Substitutions in a minibinder against a YbjN domain-containing protein

The target was a YbjN domain-containing protein from Actinomycetaceae: MGWFNKKQPSEPSPVALDEVRPISTERMALLFDTEGWHWRIDDDGDLGGMWDGSMFYFRLTGKDKEVLNIVSFMKGTYPRELRSDLLNHIEDWHRTKLWPKGYFREVPGDRLQVMAEVNVDYEHGATDAQLMQNFRCALGTTLQFFTSITEQFGAAEEAEKPEGE

The starting design was a helical minibinder of 84 residues: SLREEFEEIKKNSDEDPDVLKEKLKELKAKVDELLPEDPENEDELMVIANTLDAIIFEGLEDKKPLEYKFKIIDESFAEMEARQ

The two are predicted to dock like this:
């Protein structure tokens, strides 16, 4: 009796009710495990992984942690002189594609780092299938976006690494 | 070695796509198994494993994206080798 005092929808029928399951970092990491994706939690507690050498973060934001923000940082950078050409490429992408929201930031050395975001409001939760569909969509379209940039502007230049060349 | 298996897959990219996909899955499984045992190379192994997954999911039809991903994997192997 006591544990049944939690507020829940009326007992669902198999067909009539769609129970709300909130998203969580733990739930997403379990889905990544099932999909065979490697991930880690960074120092800020953010779930992330690397695809094509680009870093992706899967952050929960909003007042009640109900908004999934998938933000990504393209591997390497471009010289600032390409700013106008990058803006034109990104504008064309947005006119012709549904995802992601592309942009860039200025970084040290007069360089531009290309970025992308996909944001989804999960206020009422989601099924595992809906979450994985959005993860795959965000990853796939963002990687296509980054590839389109390398196709037009060449490979992005990487900073010299402390342990390598 | 894993690097040699990867190179063989690249050389035979004209092979039956289903056969190549299975070879990529086998390579990924070996990288997945190595990853928890080699924390020094975690970033490179993560890149390799996740990039292999992206190839397997997206398919082998688009040559430029595929060549870009192969280059990413090559660079990750090279970084690991340079660290030795």
């Amino acid at each position: 009796m006591g544990w049944f005092n939690k507020k829940q929808p009326s007992e669902p029928s198999p067909v009539a009710l769609d129970e709300v399951r909130p998203i969580s970092t733990e739930r997403m990491a379990l889905l990544f495990d099932t999909e065979g994706w490697h991930w880690r939690i960074d120092d800020d507690g953010d779930l992330g992984g690397m695809w094509d050498g680009s870093m992706f973060y899967f952050r929960l934001t909003g007042k009640d942690k109900e908004v999934l923000n998938i933000v990504s940082f393209m591997k390497g950078t471009y010289p600032r002189e390409l700013r106008s050409d990058l803006l034109n490429h990104i504008e064309d992408w947005h006119r012709t594609k549904l995802w992601p929201k592309g942009y860039f930031r200025e970084v040290p050395g007069d360089r531009l780092q290309v970025m992308a975001e996909v944001n989804v409001d999960y206020e009422h939760g989601a099924t595992d299938a809906q979450l994985m569909q959005n993860f795959r969509c965000a990853l796939g379209t963002t990687l296509q976006f980054f590839t389109s940039i390398t196709e037009q502007f060449g490979a992005a230049e990487e900073a010299e690494k402390p342990e390598g060349e | 070695s894993l690097r040699e298996e990867f190179e063989e897959i690249k050389k035979n990219s004209d092979e039956d796509p289903d056969v190549l996909k299975e070879k990529l899955k086998e390579l990924k499984a070996k990288v997945d198994e190595l990853l928890p045992e080699d924390p020094e190379n975690e970033d490179e192994l993560m890149v390799i494993a996740n990039t292999l997954d992206a190839i397997i999911f997206e398919g082998l039809e688009d040559k430029k994206p595929l060549e870009y991903k192969f280059k990413i994997i090559d660079e990750s192997f090279a970084e690991m080798e340079a660290r030795q």

The binder's third helix lay across target residues Trp37 to Arg40 and Gly49 to Gly53, stretches that mix aromatic rings, charges and exposed backbone, and it also reached target Arg136. Its second helix met target Gly36 and His38, while its fourth ran past target Asp52, Lys75, Thr150 and Glu151. All structures and binding outcomes described here were computed, not measured. Each step made one or two substitutions in the working design, meaning the best design up to that point.

Step 1 made A54M in the third helix, where binder Ala54 had no stable contact with the target. Compared with the starting design, the substitution produced much tighter predicted binding. Met54 rested against target Trp51, and elsewhere binder Asp53 packed against target Trp37 and binder Lys64 formed a salt bridge with target Glu151. The long, flexible methionine probably covered nonpolar surface that alanine could not reach. A54M entered the working design.

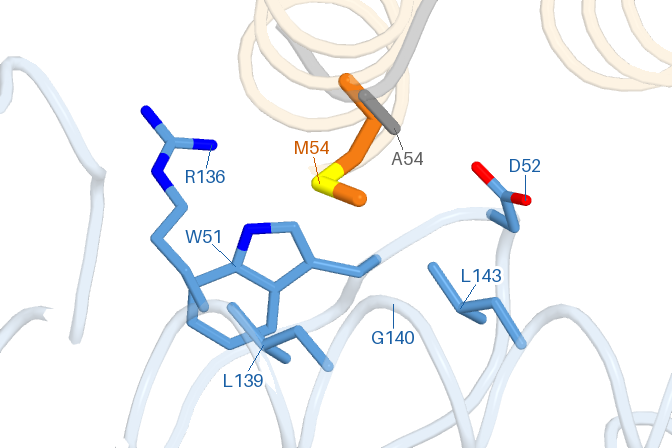
A54M, with the old side chain in gray, the new one in orange, and target residues including Trp51, Leu139 and Leu143 in blue. Dashes in these pictures mark polar contacts in a single prediction; some don't hold up in repeat predictions, and the text doesn't count them.

Step 2 made Y68H in the fourth helix, where binder Tyr68 grazed target Thr147 and Thr150. The binder bearing it was predicted to stick about as well as the working design. His68 brushed only Thr147, and binder Met54 picked up target Leu139. Exchanging one lightly engaged ring for another apparently mattered little, and Tyr68 stayed.

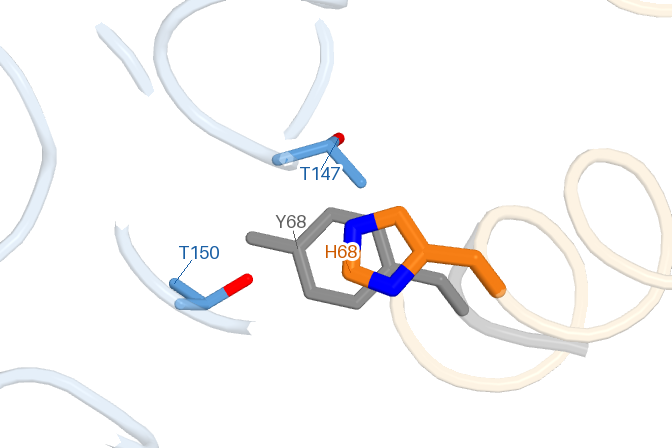
Y68H beside target Thr147 and Thr150.

Step 3 made K69P, also in the fourth helix, where binder Lys69 formed a salt bridge with target Asp52. Binding was expected to be far weaker than the working design's. Pro69 made no lasting target contact, and binder Lys64 lost its bridge to target Glu151, although binder Thr51 gained a hydrogen bond to Asp52. Proline removed the charge and, lacking a backbone amide hydrogen, may also have disturbed the helix. It was dropped.

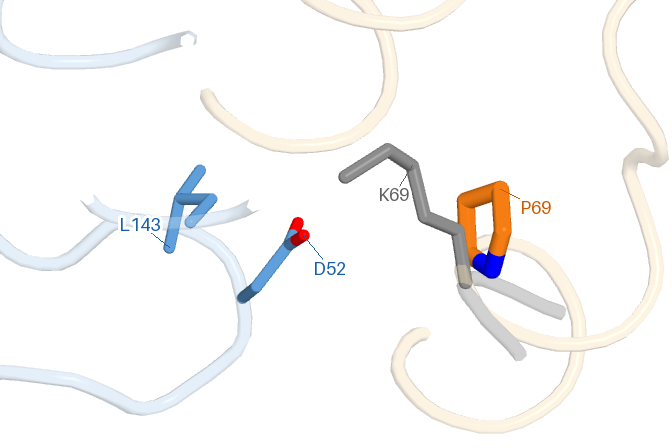
K69P with target Asp52 and Leu143.

Step 4 combined V47E and Y68E. Binder Val47, in the third helix, sat against target Met50 and Gly53, while Tyr68 skimmed target Thr147 and Thr150. Put simply, the pair made the modelled binder stick much less tightly. Glu47 hydrogen-bonded to the Gly53 backbone but gave up the packing, Glu68 lay near target Glu151, and binder Glu75 lost its salt bridge to target Lys75. Lost packing or repulsion between glutamates could have been responsible, so neither substitution could be singled out. Neither was kept.

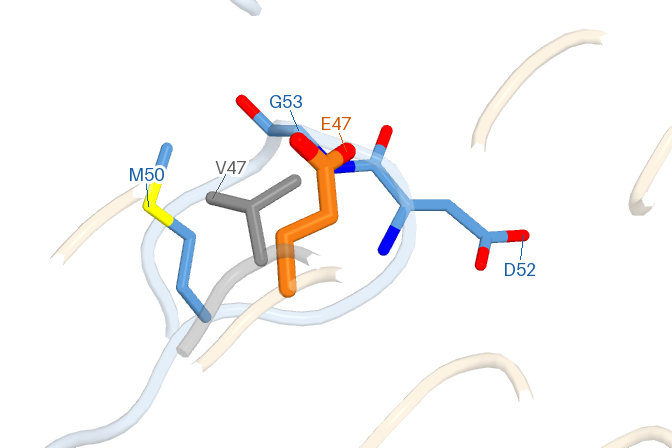
V47E with target Met50, Asp52 and Gly53.

Step 5 paired N50T with K69D. Binder Asn50, in the third helix, hydrogen-bonded to the backbone of target His38 and Met50 and leaned on Trp51, while binder Lys69 bridged to target Asp52. The prediction marked this as probably a far worse binder. It could not be placed reliably on the target, so its contacts were unknown. Threonine lacks asparagine's amide, and aspartate would be expected to repel Asp52, but their effects were not separable. Both were discarded.

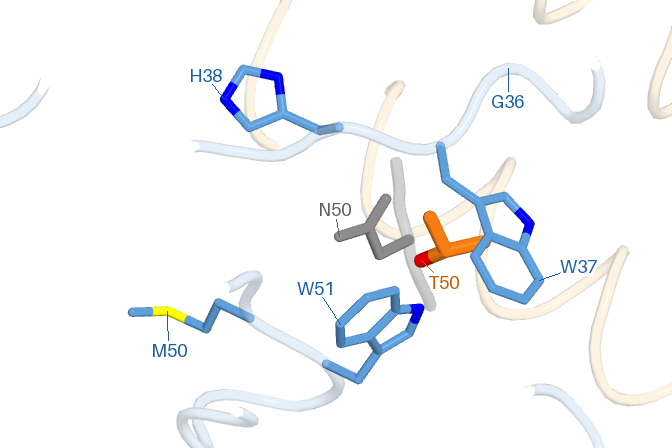
N50T among target Trp37, His38, Met50 and Trp51.

Step 6 made D43E early in the third helix, where binder Asp43 formed a salt bridge with target Arg40 and touched Met50. The computed consequence for complex formation was essentially no difference. Glu43 lost the bridge and only grazed Met50, which suggested that this charge pair contributed little, as is common for salt bridges exposed to water. Asp43 remained.

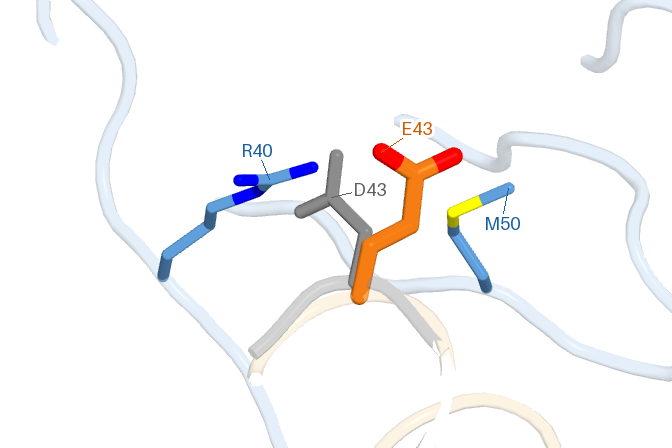
D43E beside target Arg40 and Met50.

Step 7 made K69I, replacing the binder lysine that paired with target Asp52. Relative to the working design, it produced far looser predicted binding. Ile69 and binder Thr51 both lay against Asp52, but the salt bridge was gone. Binder Asp43 and Met46 also came away from target Met50, and binder Val47 from target Gly53. Since helices tolerate isoleucine much better than proline, the missing positive charge was the simplest explanation common to the variants at this position. Lys69 was retained.

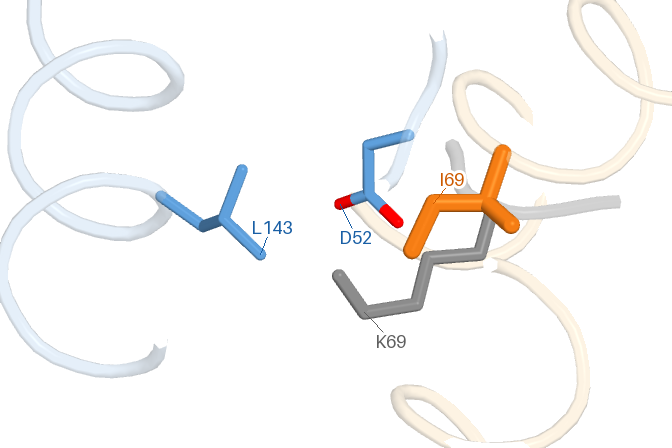
K69I with target Asp52 and Leu143.

Step 8 combined D43E and N50P. Binder Asp43 contacted target Arg40 and Met50, and Asn50 held the target backbone beside Trp51. The binder bearing both was predicted to stick far worse than the working design, and no dependable bound arrangement emerged. Because D43E alone had been neutral, proline was the likely cause, as it could not supply the amide's hydrogen bonds and may have bent the helix. The pair was set aside.

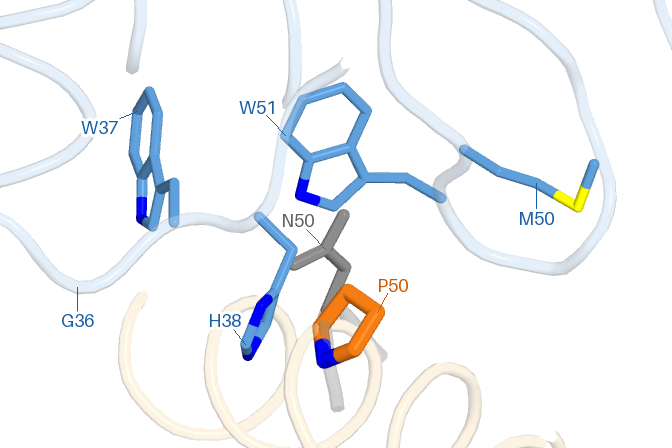
N50P among target Trp37, His38, Met50 and Trp51.

Step 9 made V47Y, where the binder's valine nestled against target Met50 and Gly53. Expected binding was much weaker than the working design's. Tyr47 kept Met50 but lost Gly53, binder Asp43 left target Met50, and binder Met46 left target Gly49 and Met50. New contacts from binder Met46 to target Arg40 and from binder Glu79 to target Lys161 did not compensate. The bulky ring probably pushed this part of the helix out of place, and it was not adopted.

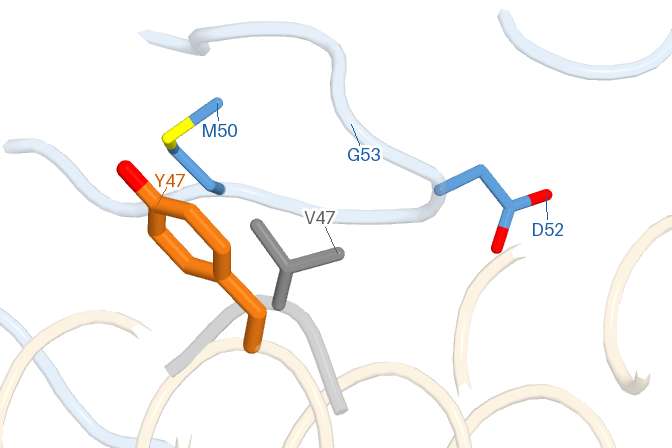
V47Y with target Met50, Asp52 and Gly53.

Step 10 made N50Y alone, replacing the binder amide that bonded to the backbone of target His38 and Met50. In short, the modelled binder stuck far less tightly. Its position on the target was too uncertain to read contacts from. A large ring presumably could neither fit the space nor match asparagine's arrangement of hydrogen-bond donor and acceptor. Asn50 stayed.

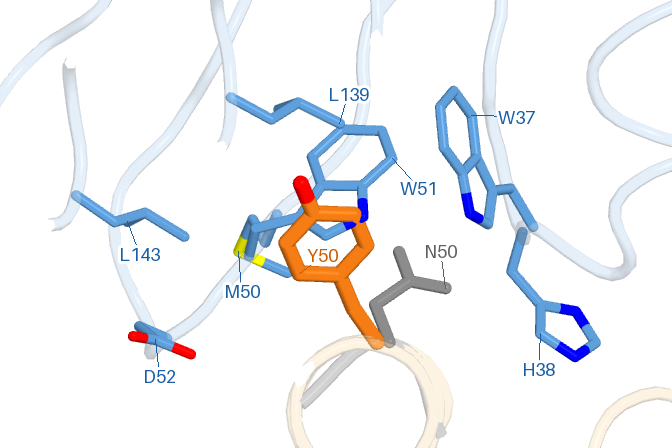
N50Y, laid onto the earlier design's pose, with target residues including His38, Met50 and Trp51.

Step 11 combined F57Y and P65M. Binder Phe57, in the third helix, lay against target Arg136, while Pro65, in the fourth, had no consistent target contact. The prediction marked the variant as probably a better binder. Tyr57 kept the Arg136 contact, and Met65 reached target Thr147. The added packing, or a more regular helix without proline, may have helped, but the tyrosine could also have contributed. Both joined the working design.

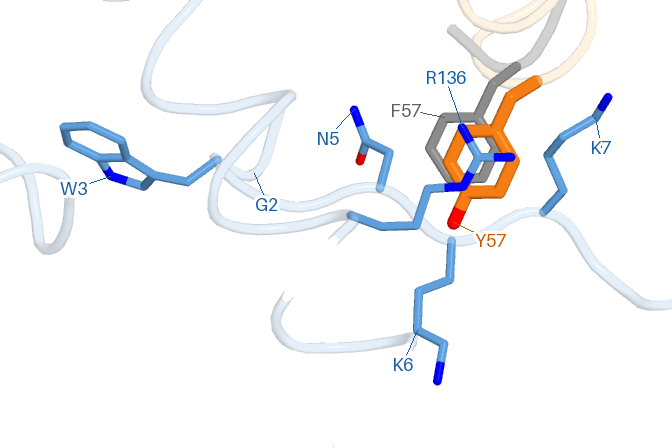
F57Y with target Arg136 and N-terminal residues including Trp3, Asn5 and Lys6.

Step 12 made V47S, again replacing the binder valine that touched target Met50 and Gly53. The computed result was a gain in complex formation. Ser47 stayed against Met50 and hydrogen-bonded to the Gly53 backbone. Binder Thr51 gained a hydrogen bond to target Asp52, and binder Met54 and Lys64 settled against target Leu139 and Glu151, respectively. Glutamate had reached the same backbone in step 4, so serine's advantage probably lay in combining that bond with a small size that let the helix sit close. V47S was carried forward.

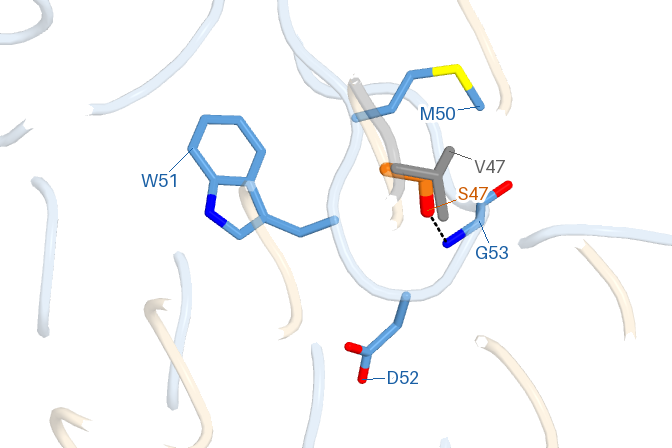
V47S beside target Met50, Trp51, Asp52 and Gly53.

Step 13 made E42D and E44V near the start of the third helix, where binder Glu42 and Glu44 formed salt bridges with target Arg40 and Lys161, respectively. Together they produced predicted binding about equivalent to the working design's. Asp42 kept its bridge, whereas Val44 made no regular contact. Binder Asp43 lost target Arg40 and Met50, while binder Met46 came against Arg40. The lost charge pairs seemed dispensable, and the working design was unchanged.

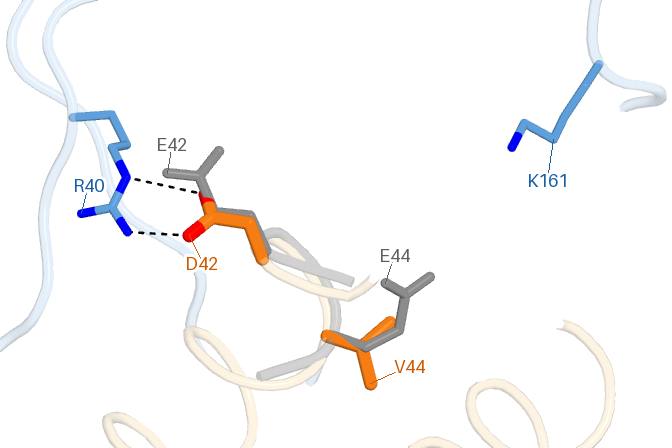
E42D and E44V with target Arg40 and Lys161.

Step 14 made M46Q in the third helix, where binder Met46 lay across target His38, Trp39, Gly49 and Met50. The binder bearing it was predicted to stick worse than the working design. Gln46 added a hydrogen bond to the Met50 backbone but lost Trp39. Binder Glu42 also lost its bridge to target Arg40, and binder Asp43 its contact with target Met50. A polar amide is costly to strip of water, and the new bond probably did not repay that cost. Met46 was retained.

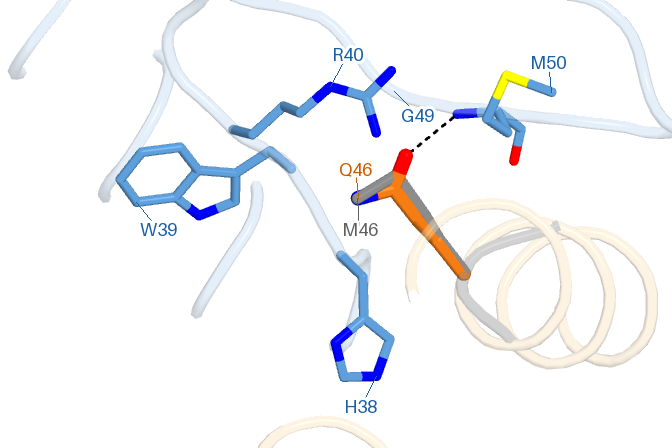
M46Q among target His38, Trp39, Arg40, Gly49 and Met50.

Step 15 made E42R, reversing the charge of a binder glutamate that bridged to target Arg40. Binding was expected to be on par with the working design's. Arg42 lay against Arg40 despite their like charges, and binder Met46 also touched Arg40. Either the added packing offset the repulsion or the original bridge was worth little. Glu42 stayed.

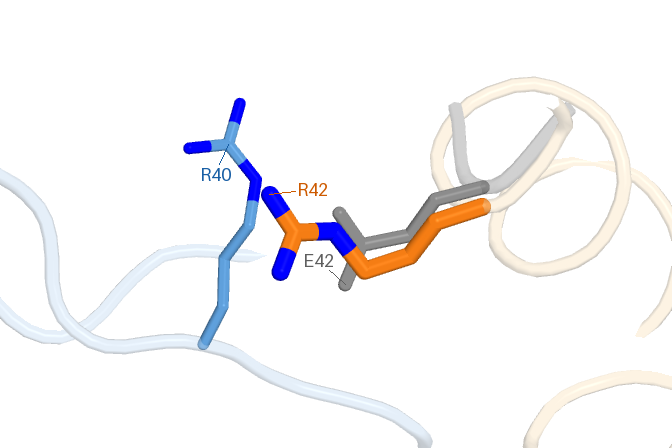
E42R beside target Arg40.

Step 16 made E79D in the fourth helix, where binder Glu79 formed a salt bridge with target Lys75 and lay near target Glu158. Put simply, the modelled binder stuck about as before. Asp79 lost the bridge and remained close to the like-charged Glu158, suggesting that this pairing also carried little weight. The substitution was not kept.

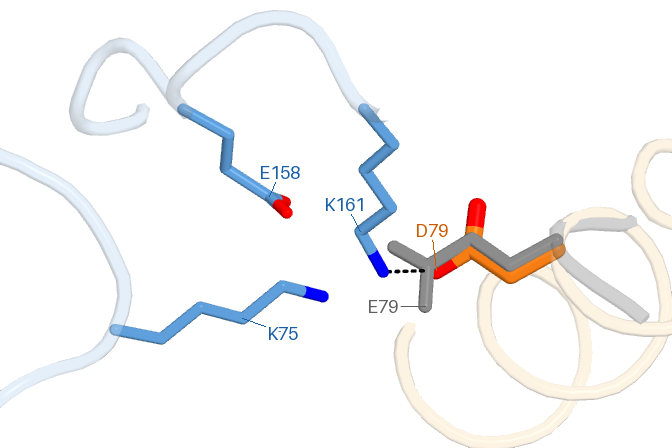
E79D with target Lys75, Glu158 and Lys161.

The best design overall carried V47S, A54M, F57Y and P65M, and was predicted to bind far better than the start, with a confidently modelled interface: SLREEFEEIKKNSDEDPDVLKEKLKELKAKVDELLPEDPENEDELMSIANTLDMIIYEGLEDKKMLEYKFKIIDESFAEMEARQ

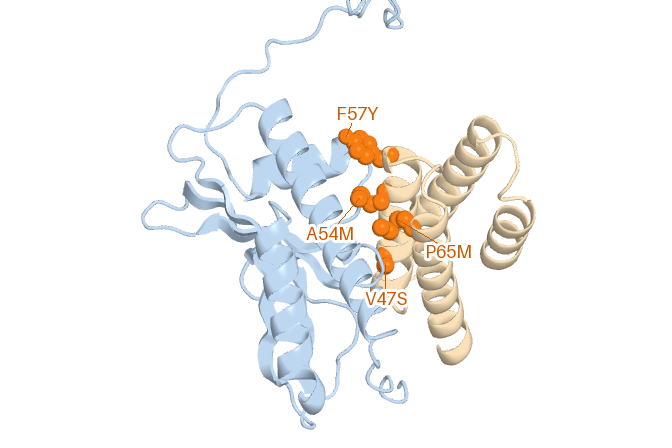
The whole final complex, with the target in pale blue, the binder in pale orange and the side chains that differ from the start as orange spheres.

For this target, the predictions favored a third helix seated closely against target His38 and Met50 to Gly53. On the binder, that meant asparagine at position 50 to bond to the target backbone, a small hydrogen-bonding serine at 47, and methionines at 46 and 54, the latter covering target Trp51 and Leu139. In the fourth helix they favored a positive lysine at 69, opposite target Asp52. Binder Tyr57 and Met65, against target Arg136 and Thr147, were supported only as a pair.

The predictions tolerated the changes tried at charged binder positions 42, 43, 44 and 79, as well as histidine at 68. They argued against proline at 50 or 69, bulky rings at 47 or 50, a polar amide at 46, glutamates at 47 and 68 together, and loss of the positive charge at 69.